Fitting a helical minibinder to a putative pre-16S rRNA nuclease

How does a small protein grip a surface that water already suits well? The site considered here, on a putative pre-16S rRNA nuclease from Gammaproteobacteria, mixes charged side chains, small polar groups and exposed backbone with a few greasy surfaces. A binder has to cover the greasy parts while replacing the hydrogen bonds of the water it pushes aside.

The target sequence, which may be one domain of the protein, is: MPEAADRTLLGFDLGTHRIGVAIGQELTQSARPLTTIQRKNRQADWQQIETLLQEWGAEAAVVGIPLQQDGSEQEMSRLSRKFSNQLRGRFNLTVYEVDERLTSVEAESIIRNNRGQRRSMEERDIDAIAATRILQSWFNL

The starting binder, 65 residues long, is: SEEEEARRVLLRFLDVARRLMEKEIALAPAGSTPEQRATRIATFAADLVEYWDRSVRQLPERLAQ

A model of the two together, with the target as the first chain:
Amino acid sequence: MPEAADRTLLGFDLGTHRIGVAIGQELTQSARPLTTIQRKNRQADWQQIETLLQEWGAEAAVVGIPLQQDGSEQEMSRLSRKFSNQLRGRFNLTVYEVDERLTSVEAESIIRNNRGQRRSMEERDIDAIAATRILQSWFNL
Amino acid sequence: SEEEEARRVLLRFLDVARRLMEKEIALAPAGSTPEQRATRIATFAADLVEYWDRSVRQLPERLAQ
């Protein structure tokens, strides 16, 4: 199958109060932290998400699904799948879901390196880095 | 040959860089600030550096030395 993929994608890490956002390129198979979106009244700021999609020309998204260690669903798993469906419906966006358990080894290395090299990381930076880990994991599949 | 493989990796990198640059030019939003444009360029550059590093790691060891 020919590899002509050149899409720009956003990665999302849905949390209770914040959404971590990453940006990635299929051409380079690389992902980077982009920003963190605050959730007001537990609702996503859809205007900010739309602005990011337009600014970066994103054609697809990847959403992390935080399954429990044994693979069972939890409340955040359901909310993350709901978020994926909202992205699809609101923006006619292709959305991929990634099992966050698949990211643990590589993600720990990324998080550890950032904390060891950047002593003053804010918690919002951590969310965006988690989203980067999610998007990179999808590229690695 | 091994030389042909190294040449193909370099040519692929140059093609990826060109396509990514063309995509950035096509997406440049009207009214963007110099700071916004600088951030986009820095992101673009970092993506290319990471891609190059990965490409070099995939070359046969004899050619990479």

Every structure and verdict here reflects how a computer model pictures the interface, and none comes from an experiment. Each mutant is compared with the parent sequence, meaning the best design up to that point.

Two binder helices face the target at the start. Helix 1 lies against the target's Asp6, Thr8, Gln25, Leu27 and Gly57. Helix 2 runs from the target's Glu55 and Trp56 to the stretch between Thr28 and Arg32. Mutations always refer to the binder.

Problem: What does p.Lys23Arg + p.Leu48Val + p.Glu50Leu do to the starting design?

Solution: It comes out behind in the prediction. In the parent sequence, Lys23 on helix 1 hydrogen-bonds to the target's Thr8 and Asp6 backbone. On helix 2, Glu50 rests against target Ser30 and forms a salt bridge with target Arg32, while Leu48 makes no lasting contact. The mutant cannot be placed reliably. Leucine cannot keep that salt bridge, but any of the three mutations could be responsible.

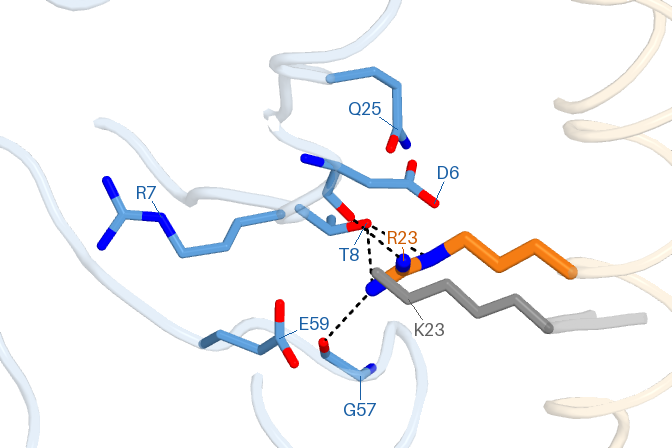
Binder p.Lys23Arg near target Asp6 and Thr8, with the old side chain gray, the new one orange and target residues blue. The close-ups each come from a single predicted structure, whose polar contacts are dashed; the text follows the consensus of the predictions, so the two can differ.

Problem: How does p.Ala46Ile + p.Leu48Lys + p.Glu50His, all on helix 2, fare?

Solution: It is predicted to bind worse, with no dependable arrangement on the target. Binder Ala46 originally touches target Arg32 and shares a backbone hydrogen bond with it. Bulky isoleucine may crowd that arginine while histidine removes a negative partner, though their effects cannot be separated from that of the new lysine.

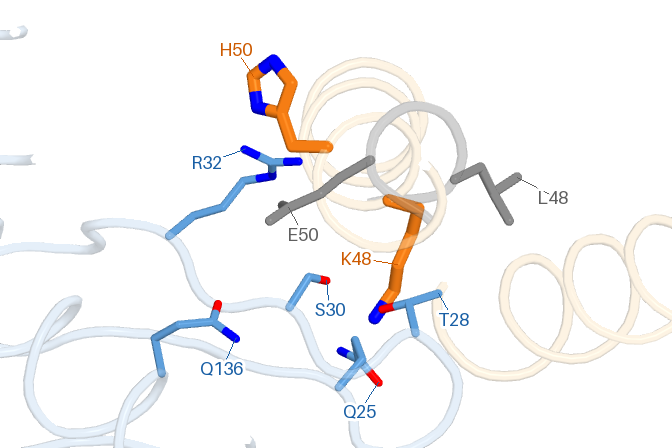
Binder p.Glu50His and p.Leu48Lys, overlaid on the parent's pose, with target Thr28, Ser30 and Arg32.

Problem: Does p.Leu20Met, in helix 1, make a difference?

Solution: Yes, it is a predicted loss. Binder Leu20 nestles against the target's Gln25 and Leu27, and with methionine the binding position becomes uncertain. Both side chains are hydrophobic, so leucine's branched, less flexible shape may be what suits this spot.

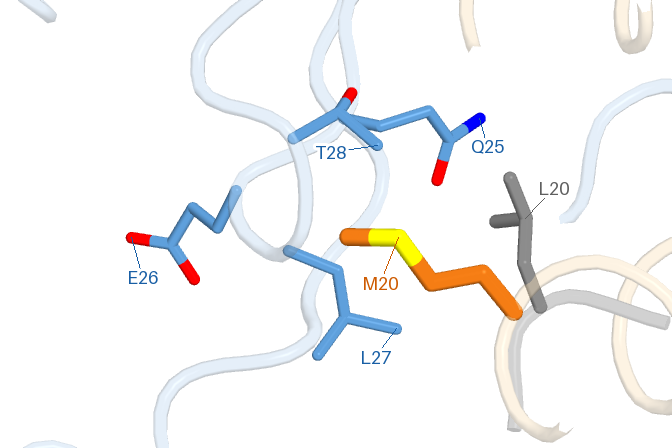
Binder p.Leu20Met, overlaid on the parent's pose, beside target Gln25 and Leu27.

Problem: What follows from p.Glu50Pro in helix 2?

Solution: The mutation is predicted to be harmful, and no convincing complex emerges. Proline gives up the salt bridge to target Arg32. It also lacks the backbone amide hydrogen that a helix relies on, so the cost could involve both charge and shape.

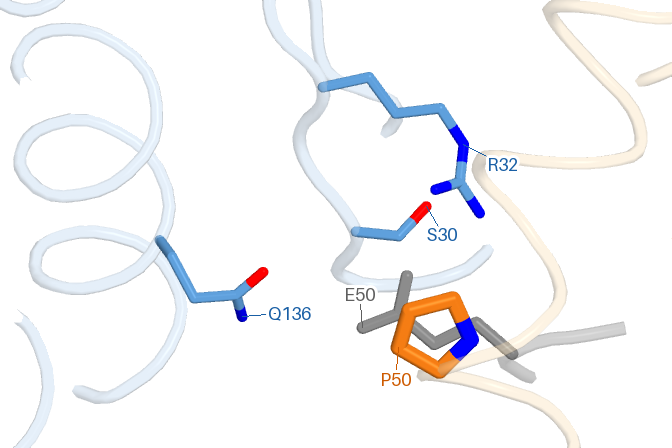
Binder p.Glu50Pro, superimposed on the parent's pose, near target Ser30 and Arg32.

Problem: Where does p.Lys23Arg + p.Leu27Thr + p.Arg40Leu leave the design?

Solution: Behind in the prediction, and without a well-defined placement. Besides altering Lys23 again, it changes the binder's Leu27, which touches target Gly57 from helix 1, and its Arg40, which reaches from helix 2 to hydrogen-bond with the target's Glu55 backbone and lie against Trp56. A leucine side chain cannot donate that bond, which is one possible cause among several.

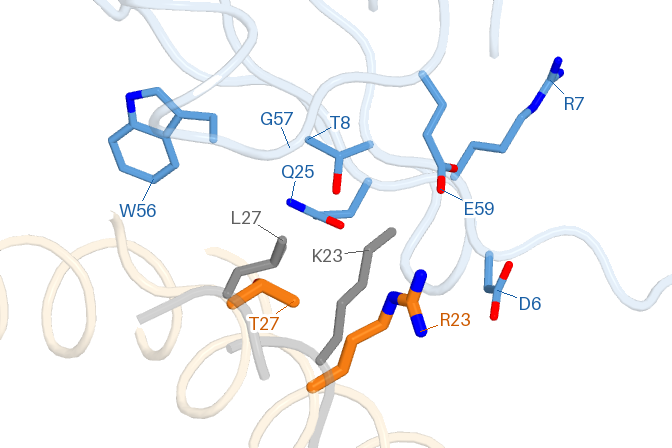
Binder p.Lys23Arg and p.Leu27Thr, overlaid on the parent's pose, with target Asp6, Thr8, Trp56 and Gly57.

Problem: What happens with p.Lys23Phe alone?

Solution: This mutant is predicted to bind worse, and its docking is unresolved. Lysine's amino group donates hydrogen bonds to the target's Asp6 backbone and Thr8, whereas a phenyl ring has no such donor. Because the mutation stands alone, it suggests that this polar attachment matters.

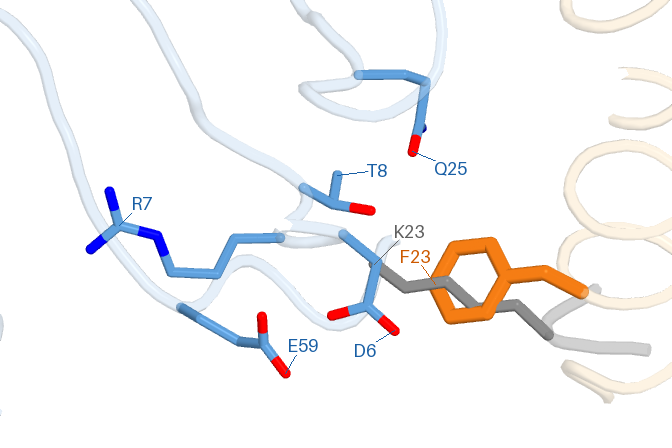
Binder p.Lys23Phe, set on the parent's pose, near target Asp6 and Thr8.

Problem: How does helix 1 respond to p.Leu27Phe?

Solution: With a predicted loss. The binder's Leu27 sits against target Gly57, and the phenylalanine version finds no clear position. Touching glycine means approaching the main chain closely, so there may be too little room for a rigid ring.

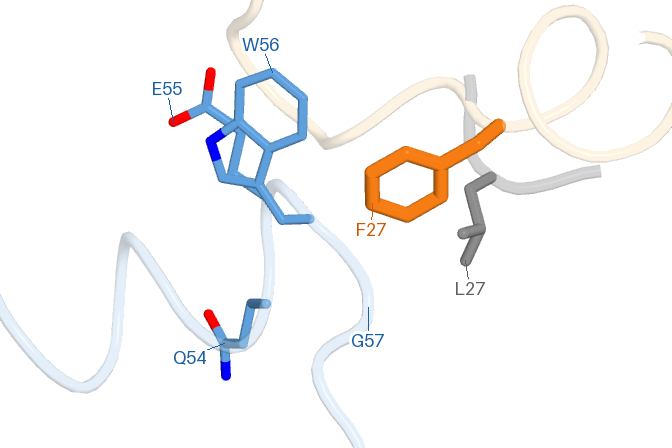
Binder p.Leu27Phe, overlaid on the parent's pose, beside target Trp56 and Gly57.

Problem: What is the effect of p.Ala46Asp in helix 2?

Solution: It is a large predicted gain, and this mutant becomes the parent sequence. Aspartate keeps alanine's backbone hydrogen bond and close contact with target Arg32. A negative charge beside that arginine is plausibly favorable, although no new salt bridge is modelled.

Elsewhere, binder Gln36 now meets target Glu55, binder Thr43 meets target Arg32, and binder Phe44 meets target Gln25, while binder Val16 eases away from target Leu27. The benefit may therefore involve helix 2 settling more fully onto the surface.

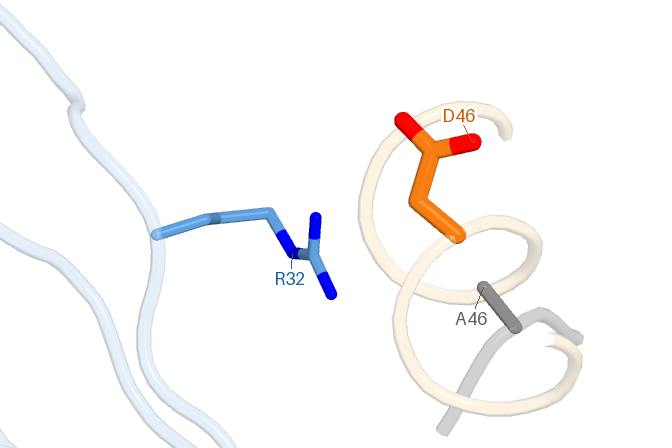
Binder p.Ala46Asp next to target Arg32.

Problem: What does p.Asp53Pro do farther along helix 2?

Solution: It comes out far behind in the prediction, with no trustworthy placement. Binder Asp53 has no consistent target contact, so a lost interaction does not explain this. More likely, proline distorts the helix beside the binder's Tyr51 and Arg54, which engage target Thr28.

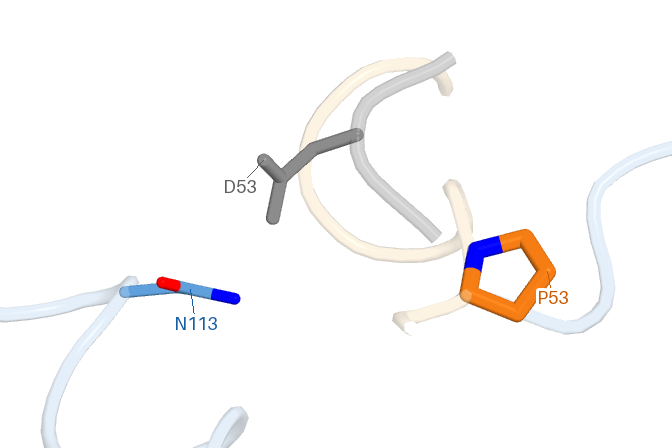
Binder p.Asp53Pro, superimposed on the parent's pose, with target Asn113.

Problem: How does p.Val16Arg in helix 1 compare with the parent sequence?

Solution: It is predicted to bind much worse, and the complex becomes uncertain. Binder Val16 only grazes the target's Leu27 and Thr28 at this stage. Even so, a long, charged side chain may be hard to accommodate beside that leucine. A light contact does not guarantee that a position is free to change.

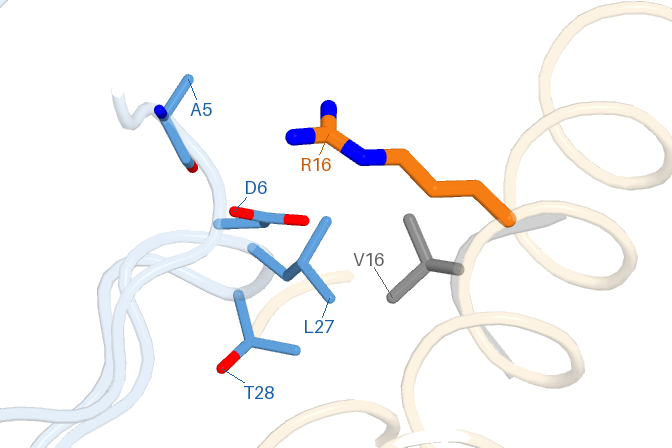
Binder p.Val16Arg, overlaid on the parent's pose, near target Asp6, Leu27 and Thr28.

Problem: What comes of adding a hydroxyl to helix 2 with p.Phe44Tyr?

Solution: The mutation is predicted to be helpful and is carried forward. Phenylalanine lies against the target's Gln25 and Trp56, whereas tyrosine only brushes them. These looser contacts do not explain the gain, though they suggest that close aromatic packing is dispensable here.

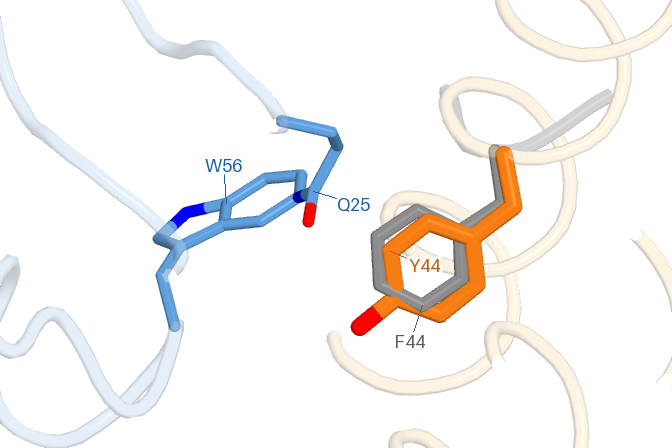
Binder p.Phe44Tyr beside target Gln25 and Trp56.

Problem: Does trimming a methyl group from helix 2 with p.Thr39Ser matter?

Solution: It is predicted to be harmless but no improvement, so threonine stays. Binder Thr39 leans on target Trp56, and serine hardly reaches it. That particular contact seems to contribute little.

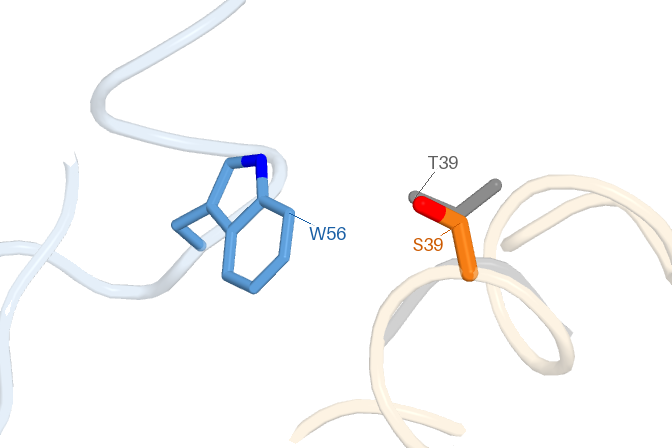
Binder p.Thr39Ser next to target Trp56.

Problem: What happens when p.Glu50Asp shortens a side chain on helix 2?

Solution: The prediction is about level, and the parent sequence is unchanged. Both acids form the salt bridge to target Arg32. Alongside the earlier leucine, histidine and proline mutants, this suggests that charge matters more than reach, though those cases involve other mutations or possible backbone strain.

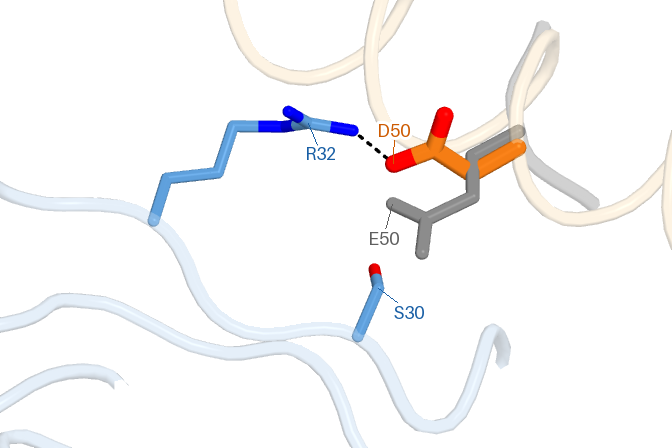
Binder p.Glu50Asp near target Ser30 and Arg32.

Problem: How does the charge reversal p.Lys23Glu play out in helix 1?

Solution: As a large predicted loss, leaving no reliable binding geometry. In the current parent, binder Lys23 bonds to the target's Asp6 backbone and Thr8 and also touches target Leu27. Glutamate, like phenylalanine, cannot donate those bonds, and the target's nearby Asp6 and Glu59 may repel it.

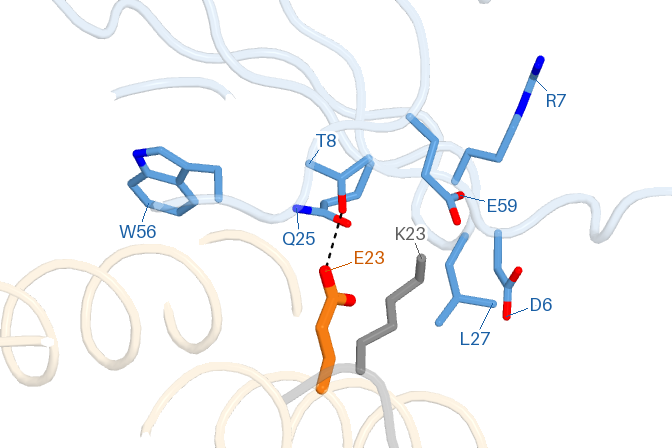
Binder p.Lys23Glu among target Asp6, Thr8, Leu27 and Glu59.

Problem: What does the combination p.Pro29Gly + p.Tyr44Ile + p.Glu50Asp yield?

Solution: It comes out ahead in the prediction and becomes the parent sequence. Binder position 29, at the end of helix 1, has no persistent target contact before or after. Ile44 gives up tyrosine's faint touch on target Gln25 and Trp56, and Asp50 retains the bridge to target Arg32.

The contacts offer no clear explanation. Since p.Glu50Asp alone is about neutral, the other mutations may help by adjusting how the helices sit together, but no single one can take the credit.

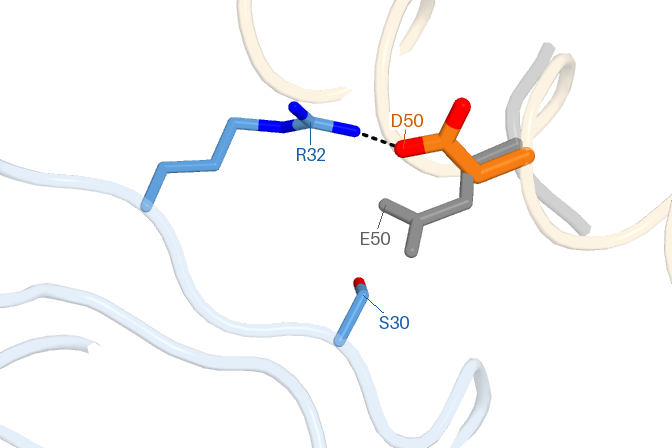
Binder p.Glu50Asp from the combined mutant, with target Ser30 and Arg32.

Problem: Does p.Ala42Ser in helix 2 shift the balance?

Solution: The predicted result is essentially a tie, and alanine is retained. Neither side chain keeps in contact with the target, so the added hydroxyl appears to have no partner there.

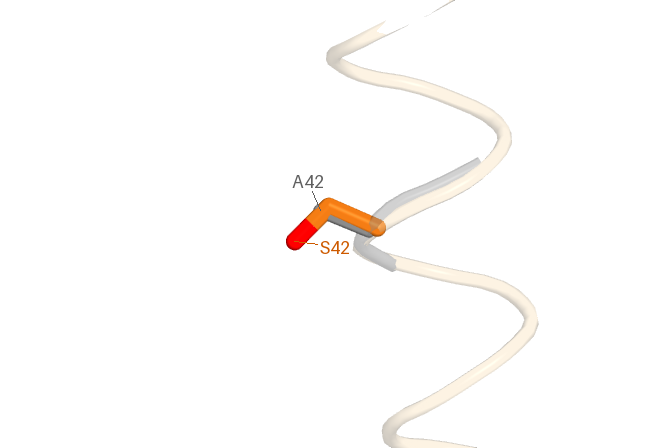
Binder p.Ala42Ser, with no target residue near enough to draw.

Problem: What does p.Ile25Arg do in helix 1?

Solution: It is predicted to be harmless, with no advantage, and is not kept. Neither isoleucine nor arginine engages the target from this position. The contrast with p.Val16Arg suggests that the cost of a large charged residue depends on where along the helix it sits.

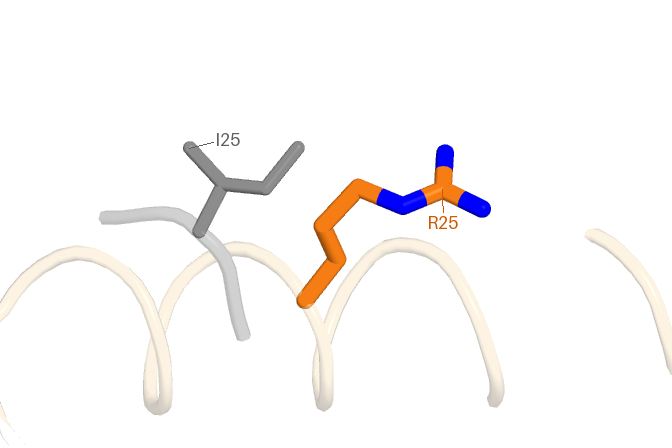
Binder p.Ile25Arg, with no target residue close enough to show.

The best design overall carries p.Pro29Gly + p.Phe44Ile + p.Ala46Asp + p.Glu50Asp relative to the start. It is predicted to bind far better than the starting design, and its interface is modelled with confidence.

Its sequence is: SEEEEARRVLLRFLDVARRLMEKEIALAGAGSTPEQRATRIATIADDLVDYWDRSVRQLPERLAQ

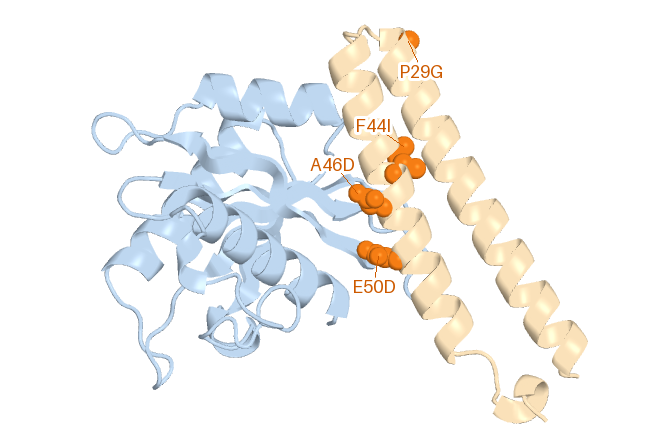
The whole final complex, with the target pale blue, the binder pale orange and side chains that differ from the start as orange spheres.

For this target, the predictions favor an acidic patch on helix 2 facing the target's Arg32. Binder Asp46 lies against that arginine and shares a backbone hydrogen bond with it, while Asp47 and Asp50 form salt bridges to it. Glutamate serves about as well at position 50. Binder Asp47 also hydrogen-bonds to target Ser30, and binder Tyr51 and Arg54 hold target Thr28, though no mutant tests these three residues.

On helix 1, the predictions favor lysine at position 23 as a donor to the target's Asp6 backbone and Thr8, and the compact hydrophobic Val16 and Leu20 against target Leu27. Binder Arg19 adds a salt bridge to target Asp6. The binder's Leu27, Thr39, Arg40 and Thr43 surround target Trp56, with serine tolerated at 39, while its Gln36 and Arg40 hydrogen-bond to target Glu55. Binder position 44 does not need an aromatic ring.

The predictions argue against proline within helix 2, phenylalanine or glutamate at binder position 23, arginine at 16, methionine at 20 and phenylalanine at 27. In the modelled complex, this site prefers branched aliphatic side chains on helix 1, donors for its exposed backbone, and negative charge around its Arg32.